A nanobody against a bacterial PadR family regulator

The target was a bacterial transcriptional regulator of the PadR family, possibly represented by a single domain. Its binding site combined a helical surface with two strands and the loop between them, and offered a mixture of aromatic, aliphatic and charged side chains.

Target sequence: MTIERESEKARRNKRETQLFKGLSELALMHLLRNGPEYGLQILDRLRTEAGLDIAEGTLYPLLYRLEKTGLVAADWRIQKDISHPRKYYTLTPAGAAELKIQAEQWLSISDRLRTFLTGGGR

The binder was a nanobody of 118 residues, numbered here sequentially along the chain.

Starting sequence: QVQLVESGGGLVQPGGSLRLSCVDSRSLFSKGVNNWYRQAPGKERELVAALPERGTAIYADSVKGRFTISRDNAKNTVYLQMRDLKPEDTAVYYCNLWTEFGRPVGPWGQGTQVTVSS

The predicted pose of the binder on its target:
């Protein structure tokens, strides 16, 4: 029972990951729209808020690419009650513009697909 | 085997200077954040300086303007230059390395004692 449930959950997660393939950048930029976040906080929020359970090995190359292309900026901080430095990521003005474009494109595609799926067959 | 070894501590008068060294025999510095911590008797270990692979060094407010962290990649060595030392700086100083993503690399070393006393 428990082993069978874990296997079914793993298959469900795999299907969801495939459906969201290519959307991780949009989700990440959306998550960063309201201020700085550090890597482990980003992972937790993607999982709990977007339903995306991605590995550190997936997240950090994406963050690096967004930083290199100027869509995200990063800075290191020392905080009084934190025993280690944290790298915080923020959305740049160019990143915010790109987020708006990508979100509008996704919403348009999603609306067209929703209409097709709900209206095309009667 | 010890991967990071601290040295250069000692007894110094208030206002004096010391340079601490941290040697990485395994050459891991190129991919992380080099840090110096200190721990005074009866207190928790605190971060005093950090040097990312790229970017500007970061300091705790208590040491800004007096301490400088630097790195010599050819020697696999990280330094903490301490100037204008105060009795409050008395502590055991430790270096470590963290990955860019916030995970420590290896265990803590023995540290090096700095004592500031007249």
């Amino acid at each position: 029972m428990t082993i069978e449930r874990e296997s079914e959950k793993a298959r469900r997660n795999k299907r969801e990951t495939q459906l969201f393939k290519g959307l991780s950048e949009l989700a990440l930029m959306h998550l960063l729209r309201n201020g700085p976040e550090y890597g482990l906080q980003i992972l937790d929020r993607l999982r709990t808020e977007a339903g995306l359970d991605i590995a550190e090995g997936t997240l950090y190359p994406l963050l690096y690419r967004l930083e290199k292309t100027g869509l995200v900026a990063a800075d290191w901080r020392i905080q009084k009650d934190i025993s280690h430095p944290r790298k915080y990521y923020t959305l740049t003005p160019a990143g915010a513009a790109e987020l708006k474009i990508q979100a509008e494109q996704w919403l348009s595609i999603s609306d067209r697909l929703r209409t097709f799926l709900t209206g095309g067959g009667r | 085997q010890v991967q990071l070894v601290e040295s250069g501590g000692g007894l110094v008068q208030p206002g004096g200077s010391l340079r601490l060294s941290c040697v990485d025999s395994r050459s891991l510095f190129s991919k992380g954040v080099n840090n110096w911590y200190r721990q005074a008797p009866g207190k928790e270990r605190e971060l005093v300086a950090a040097l990312p692979e790229r970017g500007t060094a970061i300091y705790a407010d208590s040491v800004k303007g007096r301490f400088t962290i630097s790195r010599d990649n050819a020697k696999n060595t990280v330094y903490l230059q301490m100037r204008d030392l105060k009795p409050e700086d008395t502590a055991v100083y430790y270096c470590n390395l963290w990955t860019e993503f916030g995970r420590p690399v290896g265990p803590w070393g023995q540290g090096t004692q700095v004592t500031v006393s007249s």

All structures and effects on binding came from computation and are at best reasonable guesses, since nothing was measured.

In the starting model, the binder's Val33, Pro52, Ile58 and Glu100 gathered around target Trp76, while its Asn35, Tyr37, Leu47, Ala50 and Trp98 met the target loop containing Ser83, His84 and Pro85. In CDR3, Glu100 and Arg103 formed salt bridges with target Lys87 and Glu56, respectively. Each variant was made from, and compared with, the best design up to that point, called the baseline.

Variant F101T, in CDR3, was predicted to be affinity-preserving. The binder's Phe101 had rested against Tyr60 on a target helix, and threonine did the same. An aromatic ring was apparently not needed for this contact, and the baseline was retained.

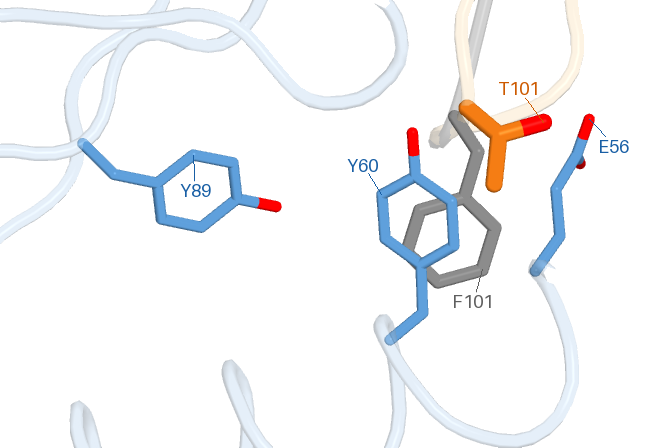
F101T with target Glu56, Tyr60 and Tyr89; in the close-ups the old side chain is gray, the new one orange and the target's residues blue. Here and below, any dashes link polar atoms that lie close in one sampled model; the description keeps to bonds found in a majority of the models.

A50H, in CDR2, weakened predicted binding and was discarded. The methyl group of Ala50 had lain against target Pro85, whereas the histidine variant could not be placed reliably on the target. A plausible inference is that the proline left too little room for a larger, more polar ring.

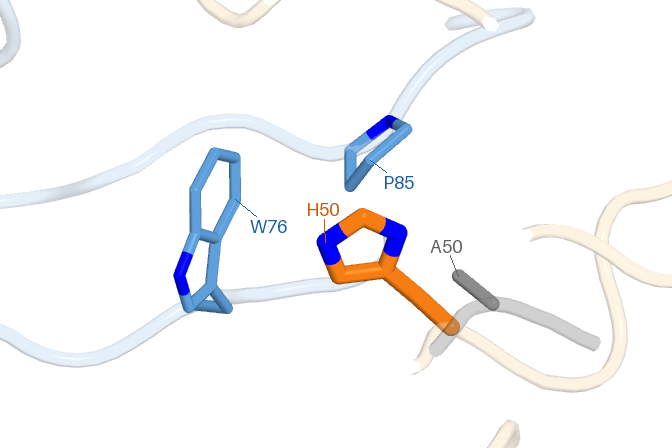
A50H with target Trp76 and Pro85.

Carrying I58V, also in CDR2, the binder was improved in predicted binding and became the baseline. Isoleucine and valine both packed against target Trp76 and Ile78, so the contacts did not explain the gain. Valine keeps the branched hydrophobic shape with one carbon fewer, and may have fitted this surface more comfortably.

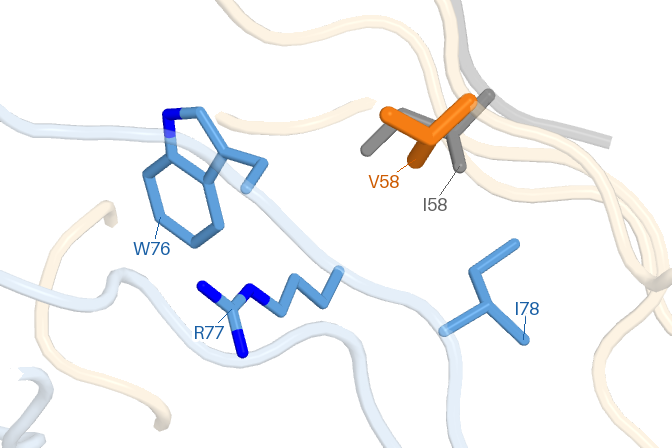
I58V with target Trp76, Arg77 and Ile78.

One would expect the variant combining N35V, A50Y and R103E to bind far more weakly than the baseline, which was therefore kept. The binder's Asn35, in CDR1, and Ala50 had both touched target Pro85, and its Arg103 had paired with target Glu56. After the replacements, no dependable binding arrangement emerged. Tyrosine may have crowded the proline, as suspected for histidine, and glutamate would tend to repel Glu56, but the loss could not be assigned to any one replacement.

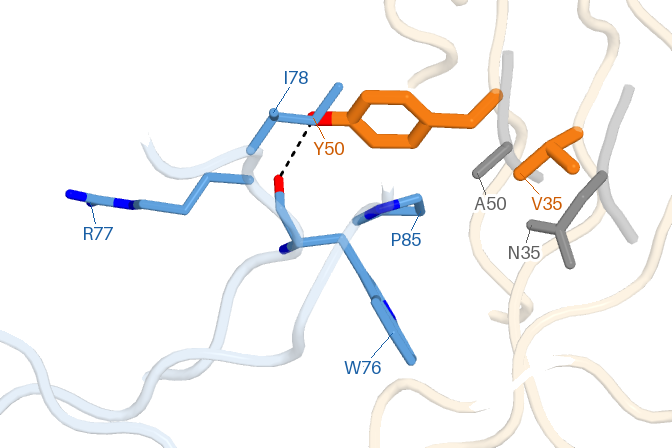
A50Y and N35V with target Trp76, Arg77, Ile78 and Pro85.

The computed affinity of the F101S variant seemed about the same as that of the baseline. Serine, like the phenylalanine before it, lay against target Tyr60. As with threonine, a small polar side chain could stand in for the ring without evident cost, but it offered no advantage and was not adopted.

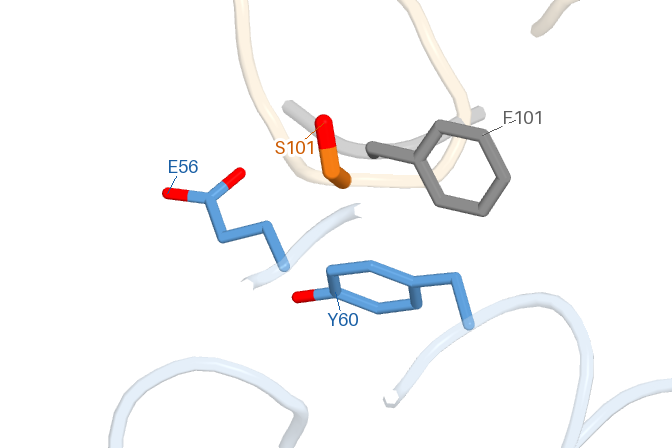
F101S with target Glu56 and Tyr60.

With Y59F in CDR2, the complex was predicted to be about as stable as before. Tyrosine and phenylalanine each only grazed target Ile78, suggesting that the hydroxyl group mattered little. Elsewhere, the binder's framework Tyr37 stopped packing against target Ser83, with no clear consequence. The baseline stood.

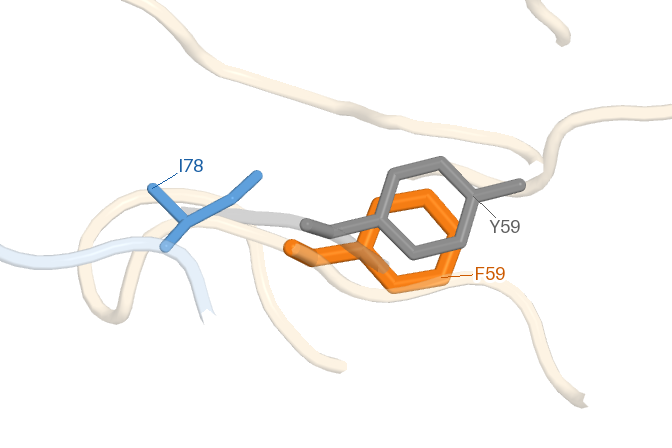
Y59F with target Ile78.

Variant G55D, in CDR2, was predicted to be affinity-enhancing and was carried forward. Gly55 had made no lasting contact with the target. The aspartate formed a salt bridge with target Lys87, and both packed against and hydrogen-bonded to target Trp76. A short carboxylate suits such a spot, since it can pair with a lysine while accepting a hydrogen bond from a neighbor. It also came near the like charge of target Glu67, a cost that the new interactions evidently outweighed.

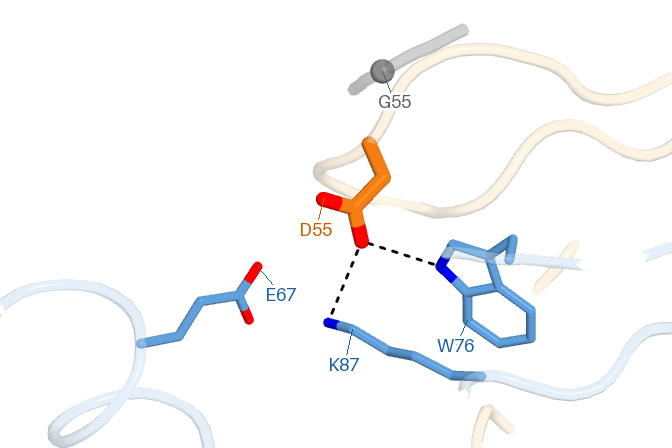
G55D with target Glu67, Trp76 and Lys87.

E100I, in CDR3, had essentially no effect on predicted binding and was not kept. In this baseline the binder's Glu100 packed against target Tyr60 and Trp76, and its original salt bridge to Lys87, now the partner of Asp55, was no longer evident. Isoleucine reached the same aromatic residues. At this stage the position probably contributed through its carbon atoms more than through its charge.

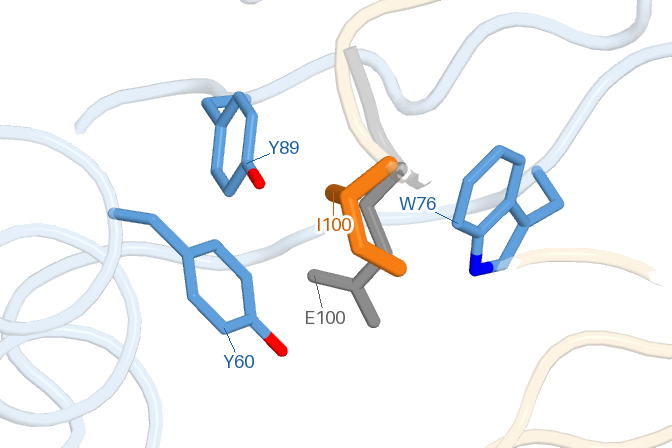
E100I with target Tyr60, Trp76 and Tyr89.

Carrying F101W, the binder was practically unchanged in predicted binding. Phe101 now touched target Glu56 as well as Tyr60, whereas tryptophan kept only Tyr60 as a steady partner. The larger ring apparently found no additional surface to exploit, and phenylalanine remained.

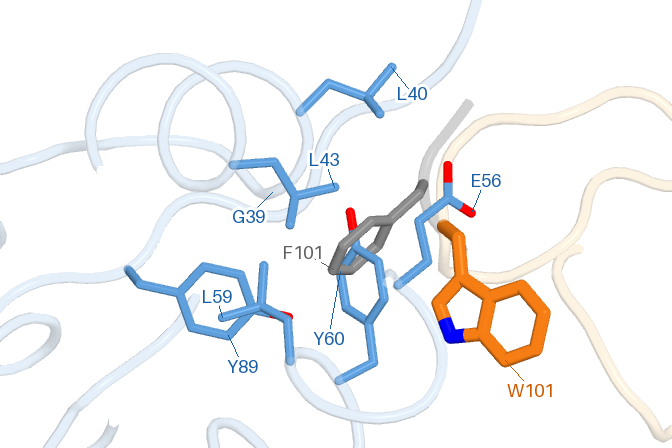
F101W with target Gly39, Leu40, Leu43, Glu56, Leu59, Tyr60 and Tyr89.

The F101Y variant would be expected to bind about as tightly as the baseline. Tyrosine reproduced the packing of phenylalanine against target Glu56 and Tyr60, and its hydroxyl group gained no hydrogen bond to the target. With small and large side chains faring alike, position 101 looked permissive. The baseline was left as it was.

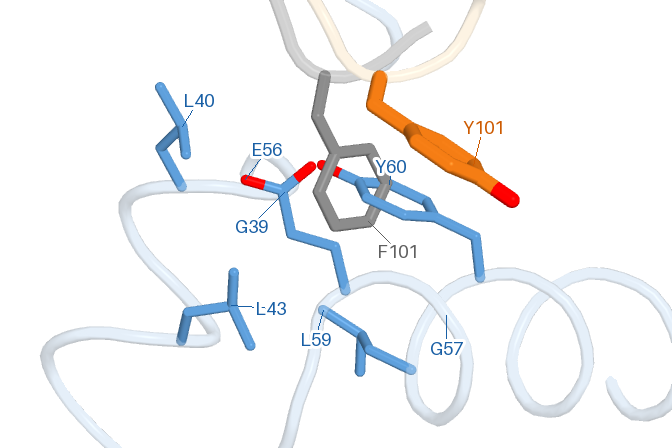
F101Y with target Gly39, Leu40, Leu43, Glu56, Gly57, Leu59 and Tyr60.

For Y59N, the computed affinity appeared to match that of the baseline, and the replacement was set aside. Asparagine brushed target Ile78 as lightly as tyrosine had. Taken with Y59F, this suggested that neither the ring nor its hydroxyl group contributed much at this edge of the interface.

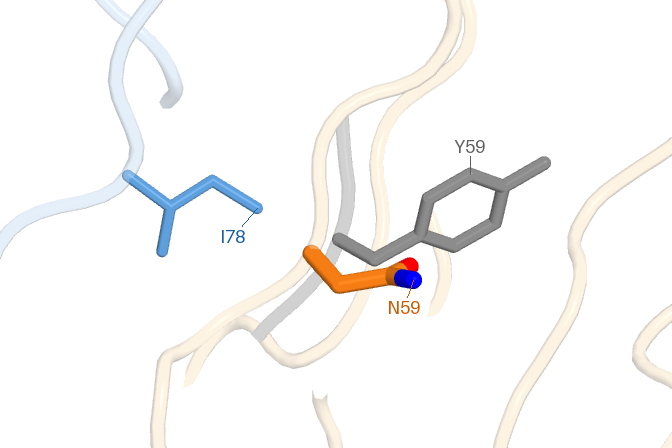
Y59N with target Ile78.

Once the binder acquired W98R in CDR3, the complex was predicted to be more stable, and this variant became the baseline. Tryptophan had packed against target His84, and arginine did likewise, without a new salt bridge or hydrogen bond to the target. The contacts at this position thus left the gain unexplained. Arginine's flexible chain and flat guanidinium group can lie along a histidine ring, and may have allowed CDR3 to settle differently. Consistent with that idea, the binder's Phe101 now reached further across the target helices, and its Arg54 and Glu100 hydrogen-bonded to target Tyr60.

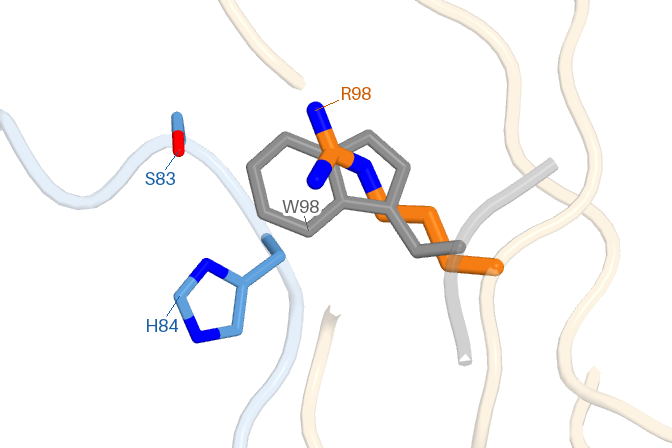
W98R with target Ser83 and His84.

The variant combining K31L, E53P and F101P was predicted to be strongly affinity-lowering and was dropped. Positions 31, in CDR1, and 53, in CDR2, made no persistent target contact before or after. Phe101 had been nestled among target Gly39, Leu40, Leu43, Glu56, Leu59 and Tyr60, of which proline retained only Leu40. The hydrogen bonds from the binder's Arg54 and Glu100 to Tyr60 also disappeared. Lost packing or a backbone constrained by the new prolines could have been responsible, and this variant alone could not distinguish between them.

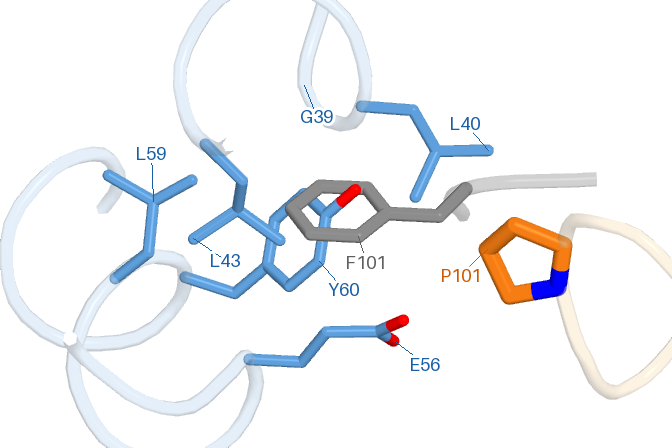
F101P with target Gly39, Leu40, Leu43, Glu56, Leu59 and Tyr60.

F29I, K31L and F101P together improved predicted binding, and all three entered the baseline. Neither CDR1 position, 29 or 31, held a steady contact with the target in either form. The broad packing of Phe101 and the hydrogen bonds to target Tyr60 were again lost, but this time Pro101 lay against both Leu40 and Tyr60, and its backbone hydrogen-bonded to target His84. Proline may have held CDR3 in a shape suited to that bond.

The comparison with the preceding variant showed that K31L and F101P could accompany either outcome. The difference lay in having F29I instead of E53P, both without direct target contacts. A proline next to the binder's Pro52 might have distorted CDR2, or Ile29 might have helped arrange the loops, but neither replacement was tested alone.

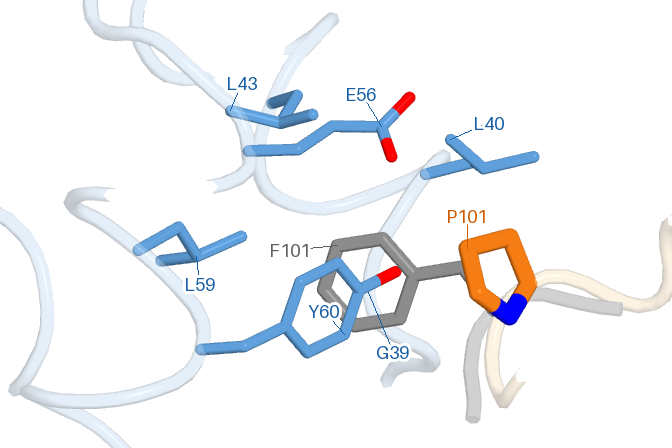
F101P with target Gly39, Leu40, Leu43, Glu56, Leu59 and Tyr60.

Carrying T56S in CDR2, the binder was about equal to the baseline in predicted binding. Neither threonine nor serine engaged the target consistently, so removing a methyl group presumably altered little at the interface. Threonine was retained.

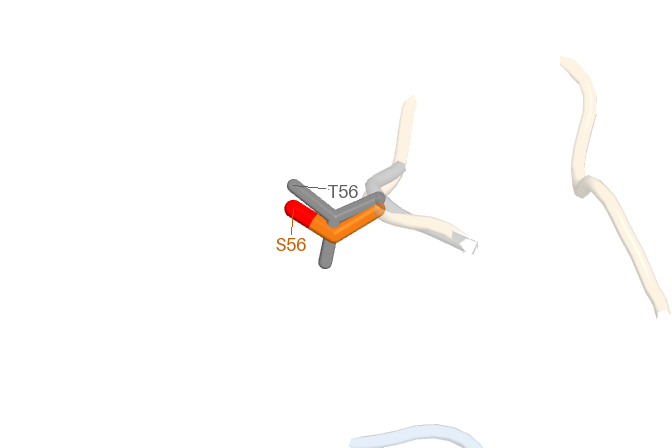
T56S, with no target residue near enough to be drawn.

One would expect the variant with V58I, R98M and E100P to bind much more weakly than the baseline, and it was rejected. Isoleucine touched the same target residues as Val58, namely Trp76, Arg77 and Ile78, although it had been the less favorable choice earlier. Methionine kept the contact of Arg98 with target His84 and added Trp76 and Pro85. Glu100 had packed against target Tyr60, Trp76 and Lys87 and hydrogen-bonded to Tyr89, whereas Pro100 merely skimmed Glu56. The neighboring Pro101 also lost its Tyr60 contact and its bond to His84. Since isoleucine had been tolerated at position 100 in an earlier baseline, a CDR3 distorted by consecutive prolines is a plausible explanation, though the replacements were not separated.

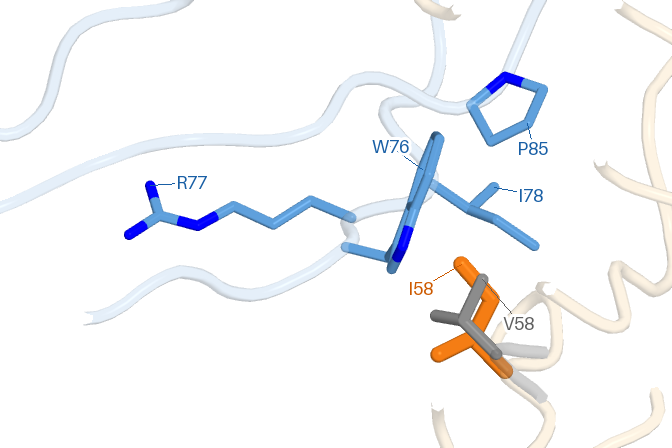
V58I with target Trp76, Arg77, Ile78 and Pro85.

The best design overall carried F29I, K31L, G55D, I58V, W98R and F101P. It was predicted to bind far better than the starting nanobody, with moderate confidence in the modelled interface.

Final sequence: QVQLVESGGGLVQPGGSLRLSCVDSRSLISLGVNNWYRQAPGKERELVAALPERDTAVYADSVKGRFTISRDNAKNTVYLQMRDLKPEDTAVYYCNLRTEPGRPVGPWGQGTQVTVSS

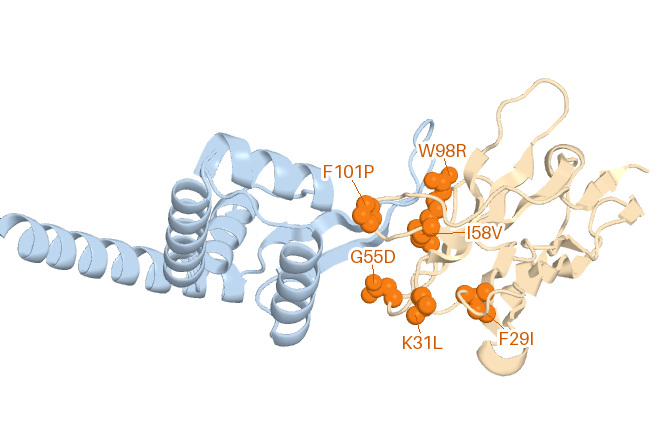
The whole final complex, with the target pale blue, the binder pale orange and the side chains that differ from the start shown as orange spheres.

The predictions favored a binder that surrounded target Trp76 with compact side chains: Val33, Pro52, valine in preference to isoleucine at 58, and an aspartate at 55 that also paired with target Lys87. Against the target's Ser83 to Pro85 loop, they favored a small alanine at 50 and arginine over tryptophan at 98, supported by Asn35 and the framework residues Tyr37 and Leu47. On the helical side, the best model placed the binder's Arg54 against target Tyr64 and kept the salt bridge from Arg103 to target Glu56.

Position 100 appeared to need a side chain able to reach target Tyr60 and Trp76, with glutamate also bonding to Tyr89 in the final model. Position 101 accepted varied residues, and proline was favored only in combination with F29I and K31L. Positions 56 and 59 offered little in the replacements tried. The predictions argued against bulky rings at 50 and, less certainly because these came only in combinations, against a negative charge at 103 and prolines at 53 or 100.